Editing an antibody Fv against a DUF4258 domain protein

The target is a DUF4258 domain-containing protein from Candidatus Woesebacteria; DUF marks a domain of unknown function. The binder is an antibody Fv, a heavy and a light variable domain. Every structure and every change in binding described here is computed, and none has been checked by experiment.

Target sequence: MGVYFPEKTIDKMKRIGLSEAKVSEVLHNGKVVILPSGAEVLVKRYTSYEVGLFYKVNTRSGDYIITHVWKRDRR

Starting Fv, heavy then light: VH: QVQLQQSGDDLVKPGASVKLSCKASGYSFRVHWIDWIKQRPGQGLEWIGRIHPRRGTIYYNEIFKGKATLTVDISSSTAYIQLSSLSSEDSAVYFCARISPITFSFDYWGQGTSVTVSS VL: DIQMTQSPASLSASVGETVTITCRTSGDIKNKLAWYQQKQGKSPQLLVYNANKLADGVPSRFSGSGSVTQYTLKISSLQPEDFGNYYCQHTYTPRYTFGGGTKVEIK

Here is the predicted structure of the unmutated complex.
Amino acid sequence: MGVYFPEKTIDKMKRIGLSEAKVSEVLHNGKVVILPSGAEVLVKRYTSYEVGLFYKVNTRSGDYIITHVWKRDRR
Amino acid sequence: QVQLQQSGDDLVKPGASVKLSCKASGYSFRVHWIDWIKQRPGQGLEWIGRIHPRRGTIYYNEIFKGKATLTVDISSSTAYIQLSSLSSEDSAVYFCARISPITFSFDYWGQGTSVTVSS
Amino acid sequence: DIQMTQSPASLSASVGETVTITCRTSGDIKNKLAWYQQKQGKSPQLLVYNANKLADGVPSRFSGSGSVTQYTLKISSLQPEDFGNYYCQHTYTPRYTFGGGTKVEIK
Repeated sequence: MGVYFPEKTIDKMKRIGLSEAKVSEVLHNGKVVILPSGAEVLVKRYTSYEVGLFYKVNTRSGDYIITHVWKRDRR
Repeated sequence: QVQLQQSGDDLVKPGASVKLSCKASGYSFRVHWIDWIKQRPGQGLEWIGRIHPRRGTIYYNEIFKGKATLTVDISSSTAYIQLSSLSSEDSAVYFCARISPITFSFDYWGQGTSVTVSS
Repeated sequence: DIQMTQSPASLSASVGETVTITCRTSGDIKNKLAWYQQKQGKSPQLLVYNANKLADGVPSRFSGSGSVTQYTLKISSLQPEDFGNYYCQHTYTPRYTFGGGTKVEIK
């Protein structure tokens, strides 16, 4: 079992400067946040930025699939 | 601090059912797979199955299908295993354990619950 | 399902010796293998994951190696606290399997 990063997610991570290790840390240690849209996301806050993600679970492989990531500066 | 606190030991009669609990704290319960492991006295570890709390996805070891039923209660951060049609072979210590999405291994274990089936 | 054959079933060794425990798998598990230590009356503890990576807080005298279908846990310079039971486990497919275990006893 593992964490799978679709090509679109990898492309986004490269553009915003996130490693797979950082995203896996957010999956492991992030807090659940309900967005105004009702979407359930994971967010982890760091000193100068925060990282968020959505994930799915593949029912055949058991993998975490990281479908969306973002990074937001905090100043 | 991550903790998995299991319910107290049980003495049960053959043919009965028992439901064991594993209360999680110190981490995002709904995000991490949680598994159950059996250990008979003086024997090795035997994987029973796993459940993903948020998604409800379940995997069973084939030999425990029909014997074990895994459920969760998200609001109380508690995982359950129900064991049915108990026999002497079900006398064991039952552990819950959490999967790390970094290692995909059991990084935290409950203290275990001893189930004794006696006639 | 992947079968795990662990050997030896038991061994006796003295403090300061080096011991090796082997785990063979029925198919290639791509280094998705964990090792656990269980002391008598306690819950298991993770030692090694992904075949050769030490878990946090595990002494460097523990090391994992191997690939494909054959994996090894090595304990160098055995200490009194190292006696107990050791288990391998694959993490490759969603249905995990443990090895049969190895009891390490004081000689």

Residues are numbered sequentially along each chain. The modelled site combines three surfaces. One is the target's N-terminal loop, led by Met1. Another is the end of a helix, from Ser24 to His28. The third is a set of strands carrying Val32, Glu40, Leu42, Tyr55, Val57 and Tyr64, with a loop from Thr59 to Ser61 beside them. The heavy chain covers most of this, while the light chain gathers around Met1. Each variant below is compared with the parent sequence, the best design so far.

1. The first variant combines heavy Arg55Tyr in CDR-H2 with light Pro94Phe in CDR-L3. It performs level with the parent sequence in silico, so the parent stays. Heavy Arg55 uses its side chain to hydrogen-bond to the backbone of target Tyr55 and rests on Val57. The tyrosine loses that bond but lies against Lys56 and Val57. Light Phe94 still packs on Met1 but no longer on Ser61. Heavy Arg54 picks up a bond to the Tyr55 backbone while light Lys32 loses one to Met1, so gains and losses may roughly cancel.

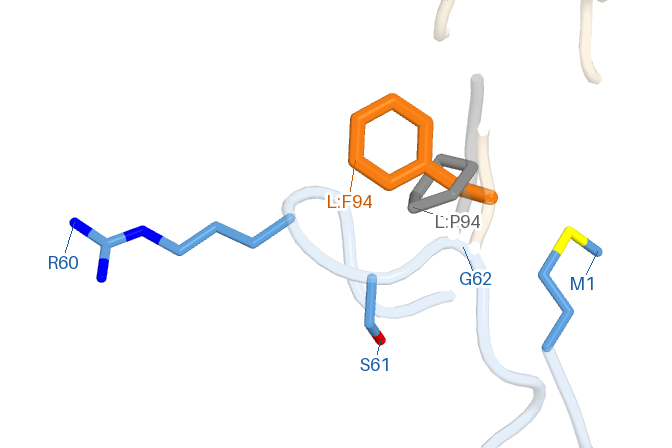
Close-up of light Pro94Phe, with the old side chain in gray, the new one in orange and target residues Met1, Arg60, Ser61 and Gly62 in blue. Throughout, dashed lines are the polar contacts of just the one model drawn; the text counts only contacts that most of the models share.

2. Three heavy-chain mutations come next: Ser28Thr in CDR-H1, and His52Leu and Arg55Met in CDR-H2. Predicted affinity is essentially unchanged, and none is carried forward. Thr28 keeps the hydroxyl, and with it the side-chain hydrogen bond to the backbone of target Gly30. Leu52 holds on to Val57 but gives up the packing that His52 had on Tyr55 and Tyr64. Met55 also keeps Val57 while losing the arginine's hydrogen bond. The contacts alone would suggest some loss, and they don't explain why none is predicted.

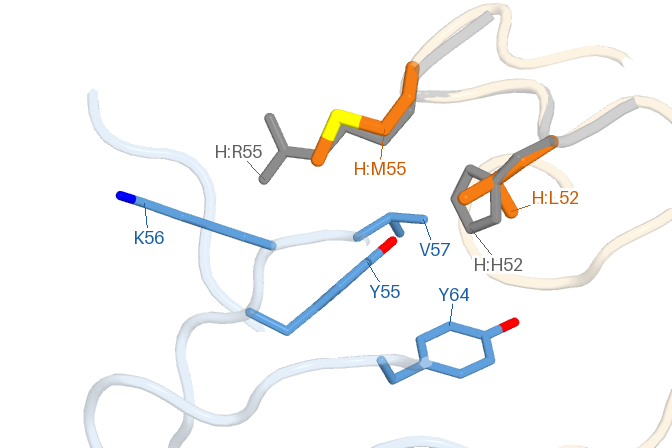
Close-up of heavy His52Leu and Arg55Met, with target residues Tyr55, Lys56, Val57 and Tyr64.

3. Here a single mutation is tested, heavy Arg30Ile in CDR-H1. The variant underperforms in silico, and the parent sequence is kept. Arg30 forms a salt bridge with target Glu40 and packs on both Glu40 and Val32. Isoleucine retains only the Val32 contact. The likely reason is charge: a greasy side chain cannot answer the acidic Glu40 as arginine does.

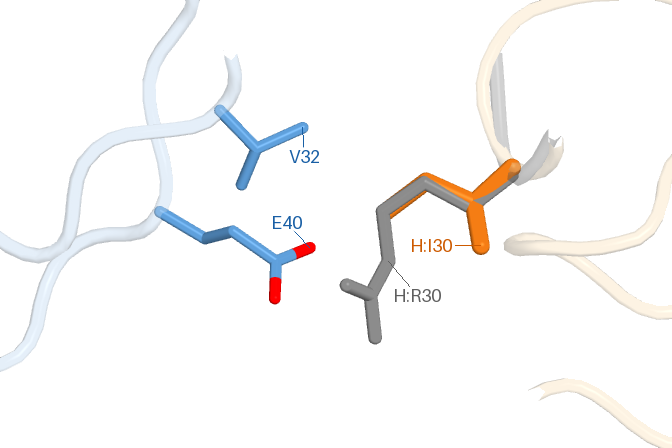
Close-up of heavy Arg30Ile, with target residues Val32 and Glu40.

4. Light Thr91Asn, in CDR-L3, is also tested alone. The predictions show no real difference from the parent sequence, which stays in place. Residue 91 meets Met1 through a hydrogen bond between the two backbones, and asparagine preserves it. The light Lys32 bond to the Met1 backbone disappears from the model, without a visible penalty. Since the side chain at 91 makes no listed contact, its identity probably matters little here.

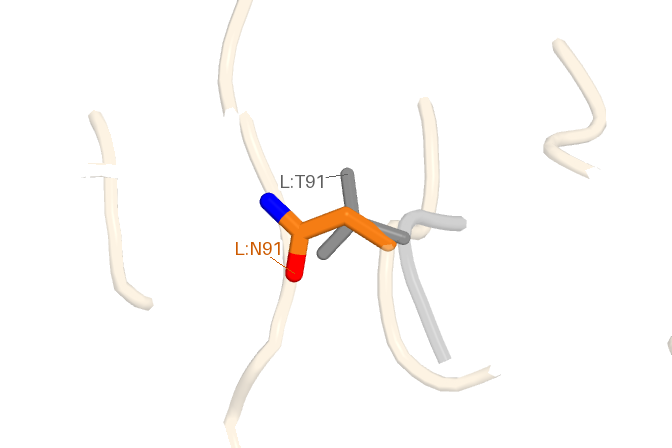
Close-up of light Thr91Asn, where no target residue is close enough to be drawn.

5. This variant pairs two CDR-H2 mutations, heavy His52Tyr and Arg54Gly. Predicted affinity falls sharply, and both are dropped. Arg54 makes a salt bridge with Glu40, bonds to that residue's backbone and packs on Tyr55; glycine, with no side chain, replaces none of this. Tyr52 reaches only Val57, where His52 also touched Tyr55 and Tyr64. Heavy Tyr59 loses its hold on Gly62 as well. The missing charge opposite Glu40 is a plausible cause, but the two mutations are not separated.

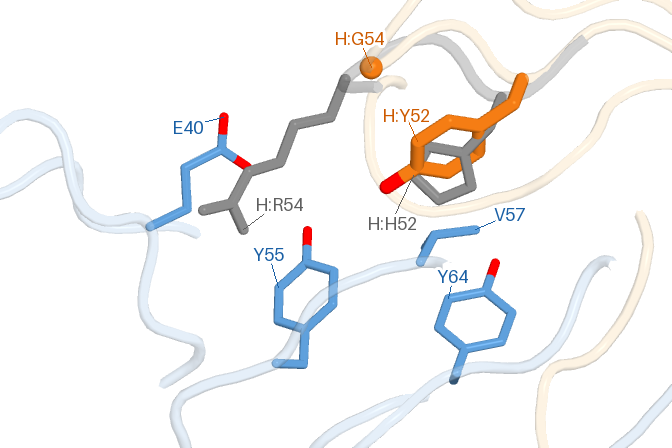
Close-up of heavy His52Tyr and Arg54Gly, with target residues Glu40, Tyr55, Val57 and Tyr64.

6. Heavy Ile99Val in CDR-H3 is joined with light Pro94Ala in CDR-L3. The variant outperforms the parent sequence in silico and becomes the new parent, carrying both mutations. The contacts offer little explanation. Heavy residue 99 has no steady contact with the target before or after, and Ala94 makes only glancing contact with Met1 and Ser61, where proline packed on both. Either mutation, or the two together, could be responsible.

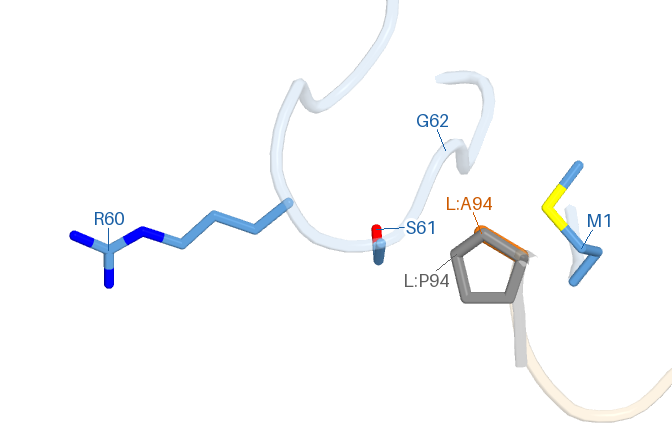
Close-up of light Pro94Ala, with target residues Met1, Arg60, Ser61 and Gly62.

7. Two heavy-chain mutations follow, Ser28Ile in CDR-H1 and Thr57Ser in CDR-H2. The variant does far worse than the parent sequence in the predictions, and neither is kept. Ser28 hydrogen-bonds through its side chain to the Gly30 backbone. Isoleucine cannot, and it only grazes Gly30 and Val32. Residue 57 has slight contact with Val57 and Thr59 in both versions. Loss of the polar group at 28 is the more visible change, though the pairing leaves its share uncertain.

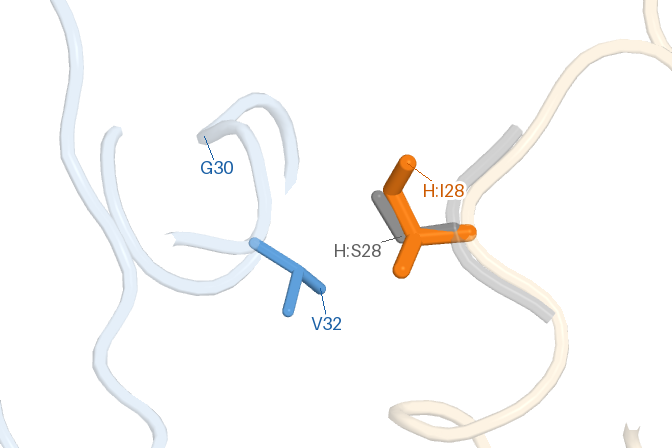
Close-up of heavy Ser28Ile, with target residues Gly30 and Val32.

8. Three heavy-chain loops change at once: Trp33Tyr in CDR-H1, Thr57Ile in CDR-H2 and Ile102Leu in CDR-H3. Predicted affinity rises, and all three join the parent sequence. Tyr33 gives up Val57 but still packs on Met1, Gly62 and Tyr64, and keeps a side-chain bond to the Gly62 backbone. Ile57 now packs firmly on Val57 and Thr59, where threonine had only light contact. Leu102 stays on Ser24 and His28. The added nonpolar surface at 57 may help, but the contributions are not separated.

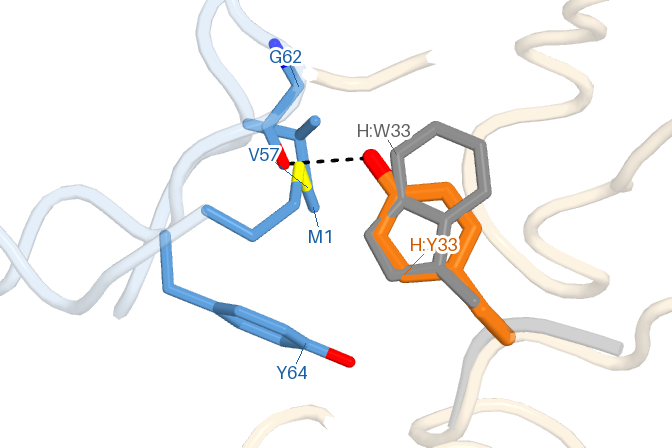
Close-up of heavy Trp33Tyr, with target residues Met1, Val57, Gly62 and Tyr64.

9. Heavy Tyr33Trp, which restores the original CDR-H1 residue, is combined with light Tyr92Leu in CDR-L3. In silico the variant matches the parent sequence, which stays. Trp33 recovers the Val57 contact and keeps those to Met1, Gly62 and Tyr64. Leu92 retains the backbone-to-backbone hydrogen bond with Met1. Both aromatic residues at heavy 33 can fill this patch, which may be why so little changes.

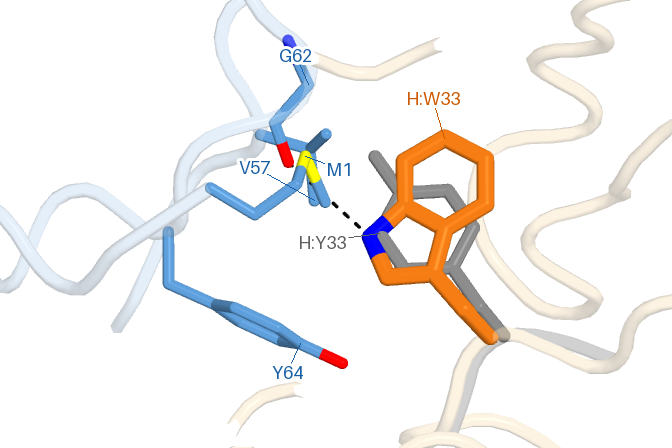
Close-up of heavy Tyr33Trp, with target residues Met1, Val57, Gly62 and Tyr64.

10. Heavy Tyr33His in CDR-H1, heavy Phe104Leu in CDR-H3 and light Tyr96Arg in CDR-L3 are tried together. The variant falls far behind the parent sequence in silico, and all three are discarded. His33 keeps only Tyr64. Leu104 stays on Met1 and Gly2 but misses Val3 and Tyr64, and Arg96 has no steady contact where Tyr96 packed on Met1. The hydrogen bonds to Met1 from light Lys32, Thr91 and Tyr92 vanish too. Loss of aromatic surface around Met1 is a reasonable inference, shared among three mutations.

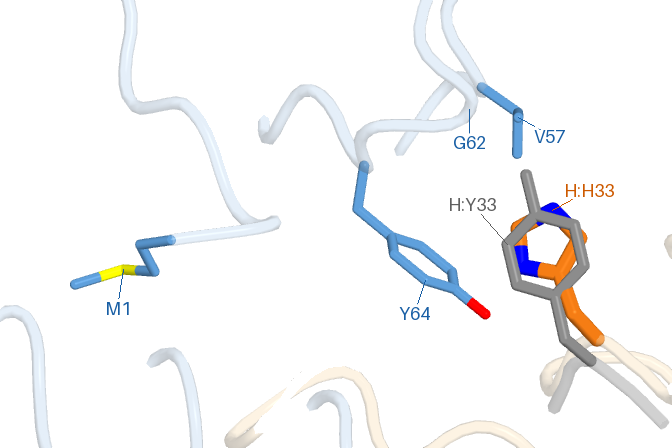
Close-up of heavy Tyr33His, with target residues Met1, Val57, Gly62 and Tyr64.

11. Heavy Arg55Ser, in CDR-H2, is made on its own. The variant outperforms the parent sequence in silico, and the serine is carried forward. In this parent, Arg55 packs on target Val57; serine scarcely reaches it. Nearby, however, His52 gains a hydrogen bond to target Tyr55, while Arg54 gains packing on that tyrosine and a bond to its backbone. A smaller side chain at 55 may leave its neighbors more room.

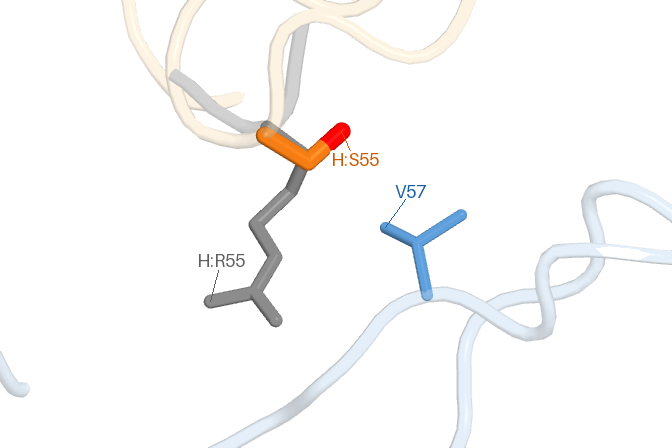
Close-up of heavy Arg55Ser, with target residue Val57.

12. Heavy Tyr33Trp in CDR-H1 is combined with Arg54Gly and Ile57Val in CDR-H2. The predictions place it level with the parent sequence, which is retained. Gly54 abandons the salt bridge with Glu40 and the contacts with Tyr55. Trp33 gains Val57 but loses its bond to the Gly62 backbone, and Val57 of the heavy chain still packs on target Val57 but not Thr59. Ser55 now packs on target Val57, and Tyr59 bonds to the Arg60 backbone. These gains may offset the lost charge pair, but the contacts do not settle it.

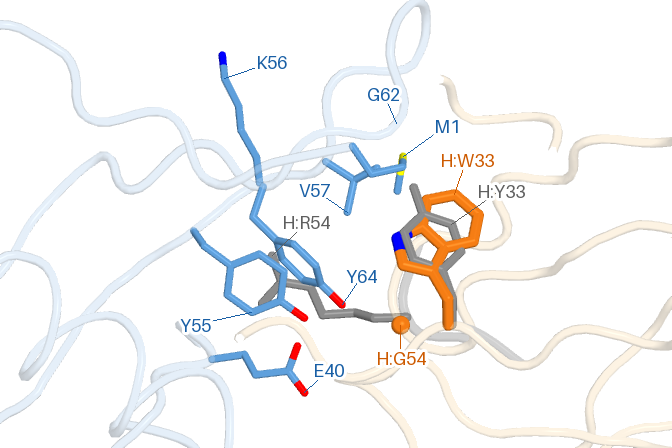
Close-up of heavy Tyr33Trp and Arg54Gly, with target residues Met1, Glu40, Tyr55, Lys56, Val57, Gly62 and Tyr64.

13. This variant carries heavy Pro101Gln and Leu102Lys in CDR-H3, plus light Thr93Ile in CDR-L3. Predicted affinity drops steeply, and the parent sequence stands. The model no longer settles on a trustworthy arrangement, so the new contacts cannot be read. In the parent, Pro101 packs on Leu27, His28 and Tyr64, and Leu102 on Ser24 and His28, while light Thr93 only brushes Met1. Putting polar and charged groups where nonpolar ones packed against the helix is a likely, though unisolated, problem.

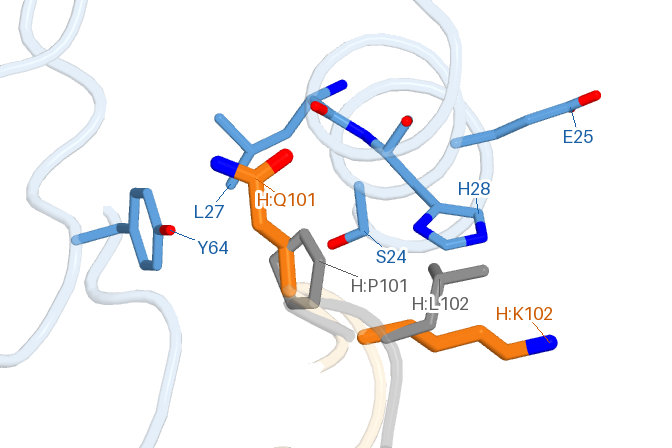
Close-up of heavy Pro101Gln and Leu102Lys laid onto the earlier design's pose, with target residues Ser24, Glu25, Leu27, His28 and Tyr64.

14. Heavy Ser28Thr and Arg30Tyr in CDR-H1 are tested with heavy Arg50Tyr in CDR-H2. The variant performs much worse than the parent sequence in silico, and nothing is kept. Thr28 preserves the bond to the Gly30 backbone. Tyr30 packs on Val32 and hydrogen-bonds to Glu40, but the salt bridge is gone. Tyr50 gains packing on Met1, while heavy Tyr59 loses Gly62. A neutral tyrosine probably answers Glu40 less well than arginine, though Arg50Tyr may also contribute.

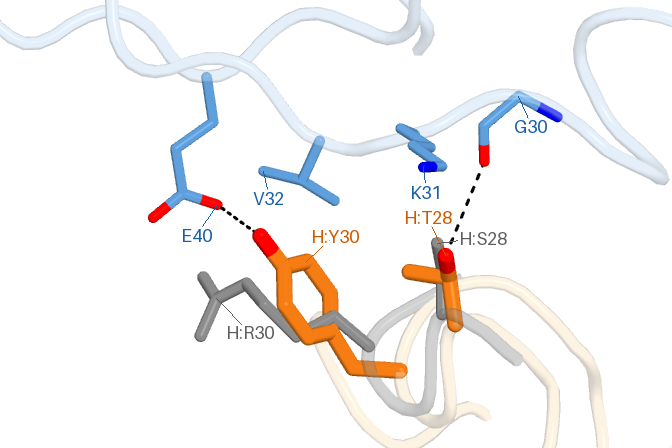
Close-up of heavy Arg30Tyr and Ser28Thr, with target residues Gly30, Lys31, Val32 and Glu40.

15. Two CDR-H1 mutations, heavy Val31Leu and Tyr33Leu, are paired. Predicted affinity falls by a large margin, so the parent sequence remains. Again the model gives no reliable placement for the variant. In the parent, Val31 packs on Leu42 and Tyr55 and bonds to Tyr64 through its own backbone, while Tyr33 covers Met1, Gly62 and Tyr64. Leucine at 33 lacks both the aromatic ring and the hydroxyl, a probable handicap, but the effect of Val31Leu cannot be told apart.

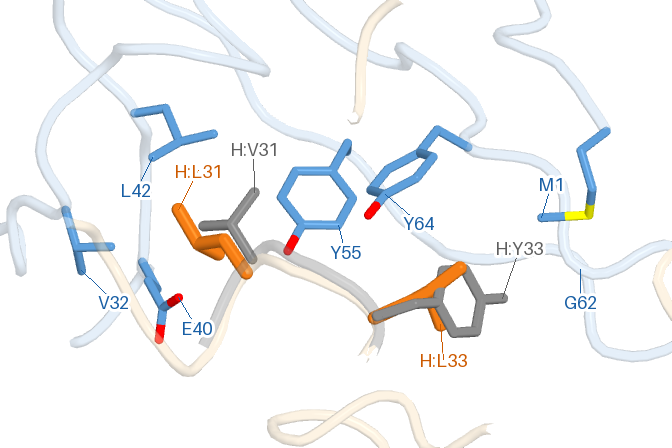
Close-up of heavy Val31Leu and Tyr33Leu laid onto the earlier design's pose, with target residues Met1, Val32, Glu40, Leu42, Tyr55, Gly62 and Tyr64.

16. Heavy Val31Ile in CDR-H1 is combined with Ser100Ala and Leu102Trp in CDR-H3. The variant badly underperforms the parent sequence in silico and is set aside. Ile31 reproduces every contact of Val31, and Ala100 touches His28 as lightly as serine did. Trp102 moves onto a different set of residues: Val3, Phe5, Glu20, Val23, Ser24 and Leu27. Meanwhile Pro101 loses Leu27, and His32 loses its bond to the His28 backbone. The bulk of tryptophan may disturb these neighbors.

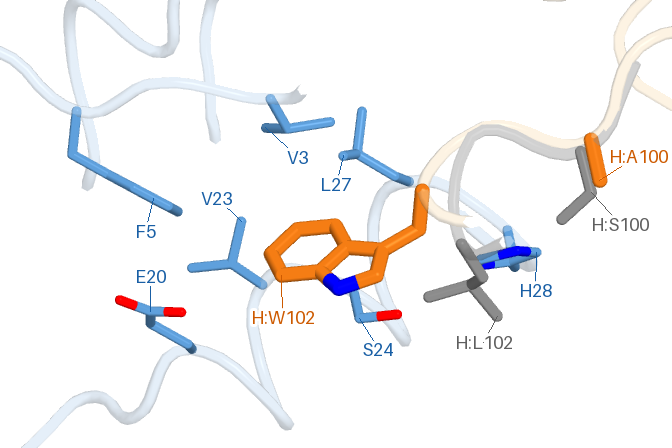
Close-up of heavy Leu102Trp and Ser100Ala, with target residues Val3, Phe5, Glu20, Val23, Ser24, Leu27 and His28.

17. Heavy Tyr33His in CDR-H1, heavy Arg98Thr in CDR-H3 and light Tyr96Ser in CDR-L3 form the next variant. Predicted affinity falls, and the parent sequence is unchanged. His33 packs on Met1 and Tyr64 and bonds to Tyr64, but loses Gly62. Ser96 is too small to replace the tyrosine's packing on Met1. Thr98 gives up only a faint contact with His28. Heavy Arg50 and light Ala94 move onto Met1, evidently without making up the difference.

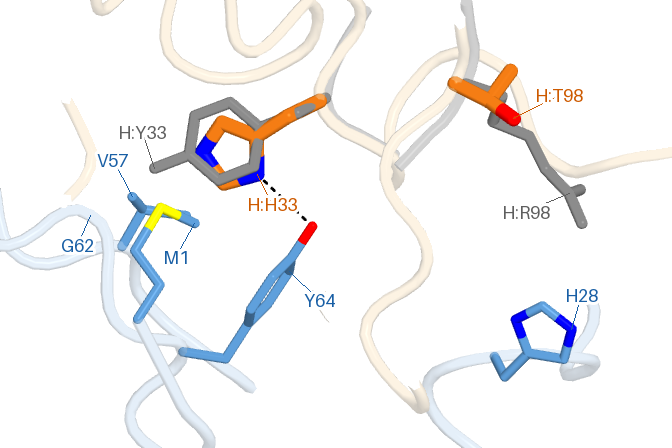
Close-up of heavy Tyr33His and Arg98Thr, with target residues Met1, His28, Val57, Gly62 and Tyr64.

18. The last variant joins heavy Tyr59Leu in CDR-H2, heavy Leu102Trp in CDR-H3 and light Tyr92Trp in CDR-L3. It underperforms the parent sequence in silico, and none of the three is adopted. Tyr59 bonds through its side chain to the backbones of Thr59 and Gly62; leucine cannot, and touches that loop only lightly. Trp102 spreads over Ala21, Ser24, Glu25 and His28. Trp92 keeps its backbone bond to Met1, but light Tyr96 loses its packing there. The missing polar group at 59 is one likely factor among several.

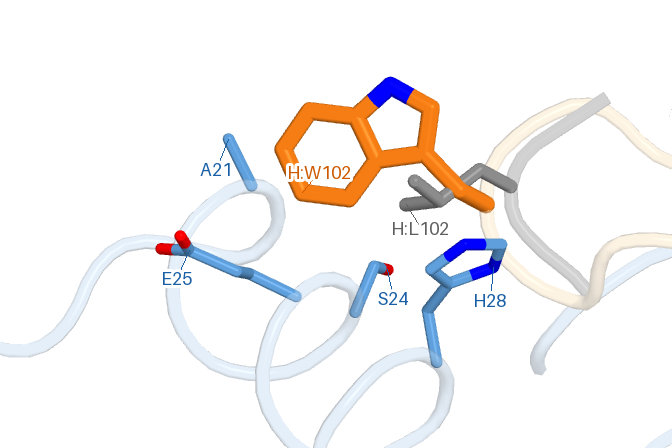
Close-up of heavy Leu102Trp, with target residues Ala21, Ser24, Glu25 and His28.

The best design is therefore the parent sequence reached with Arg55Ser. It carries heavy Trp33Tyr, Arg55Ser, Thr57Ile, Ile99Val and Ile102Leu, plus light Pro94Ala. Its predicted affinity is far better than that of the starting Fv, and its modelled interface is a confident one.

Final Fv, heavy then light: VH: QVQLQQSGDDLVKPGASVKLSCKASGYSFRVHYIDWIKQRPGQGLEWIGRIHPRSGIIYYNEIFKGKATLTVDISSSTAYIQLSSLSSEDSAVYFCARVSPLTFSFDYWGQGTSVTVSS VL: DIQMTQSPASLSASVGETVTITCRTSGDIKNKLAWYQQKQGKSPQLLVYNANKLADGVPSRFSGSGSVTQYTLKISSLQPEDFGNYYCQHTYTARYTFGGGTKVEIK

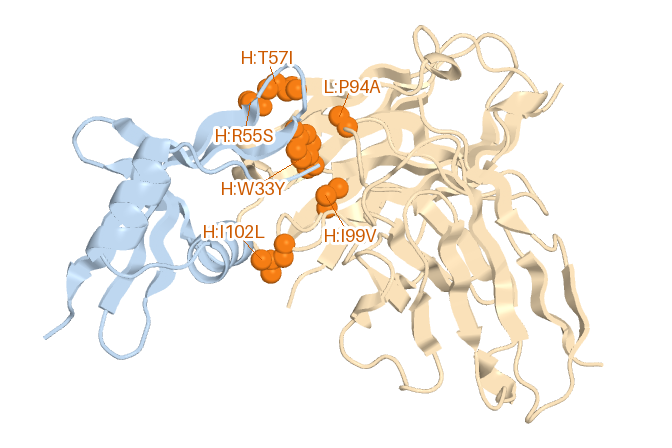
The whole final complex, with the target in pale blue, the binder in pale orange and the side chains that differ from the start as orange spheres.

What this target wants from a binder

The predictions favor a positive charge facing Glu40. Heavy Arg30 has the clearest support, since Arg30Ile loses ground alone. Arg54 also pairs with Glu40, but its removal coincides with a large loss once and no change another time. Close by, position 28 suits a small hydroxyl side chain that can bond to the Gly30 backbone.

Around Met1, Gly62 and Tyr64, heavy position 33 favors tyrosine or tryptophan; histidine and leucine appear only in losing combinations. Heavy Phe104 and light Tyr96 add aromatic packing on Met1, and every variant that replaces either one does worse, always with other changes present. Heavy Tyr59 is worth keeping for its bonds to the Thr59 and Gly62 backbones.

At the helix, compact nonpolar residues at heavy 101 and 102 look best. Lysine or tryptophan at 102 accompanies losses each time. In CDR-H2, a small serine at 55 is favored on direct evidence, while isoleucine at 57 belongs to an improved combination. Light positions 91 and 92 work through their backbones, so their side chains seem more forgiving, and alanine at light 94 is part of another improved pair. The main things to avoid are losing the charge at 30, trading aromatic cover near Met1 for polar or smaller groups, and forcing charge or bulk against the helix.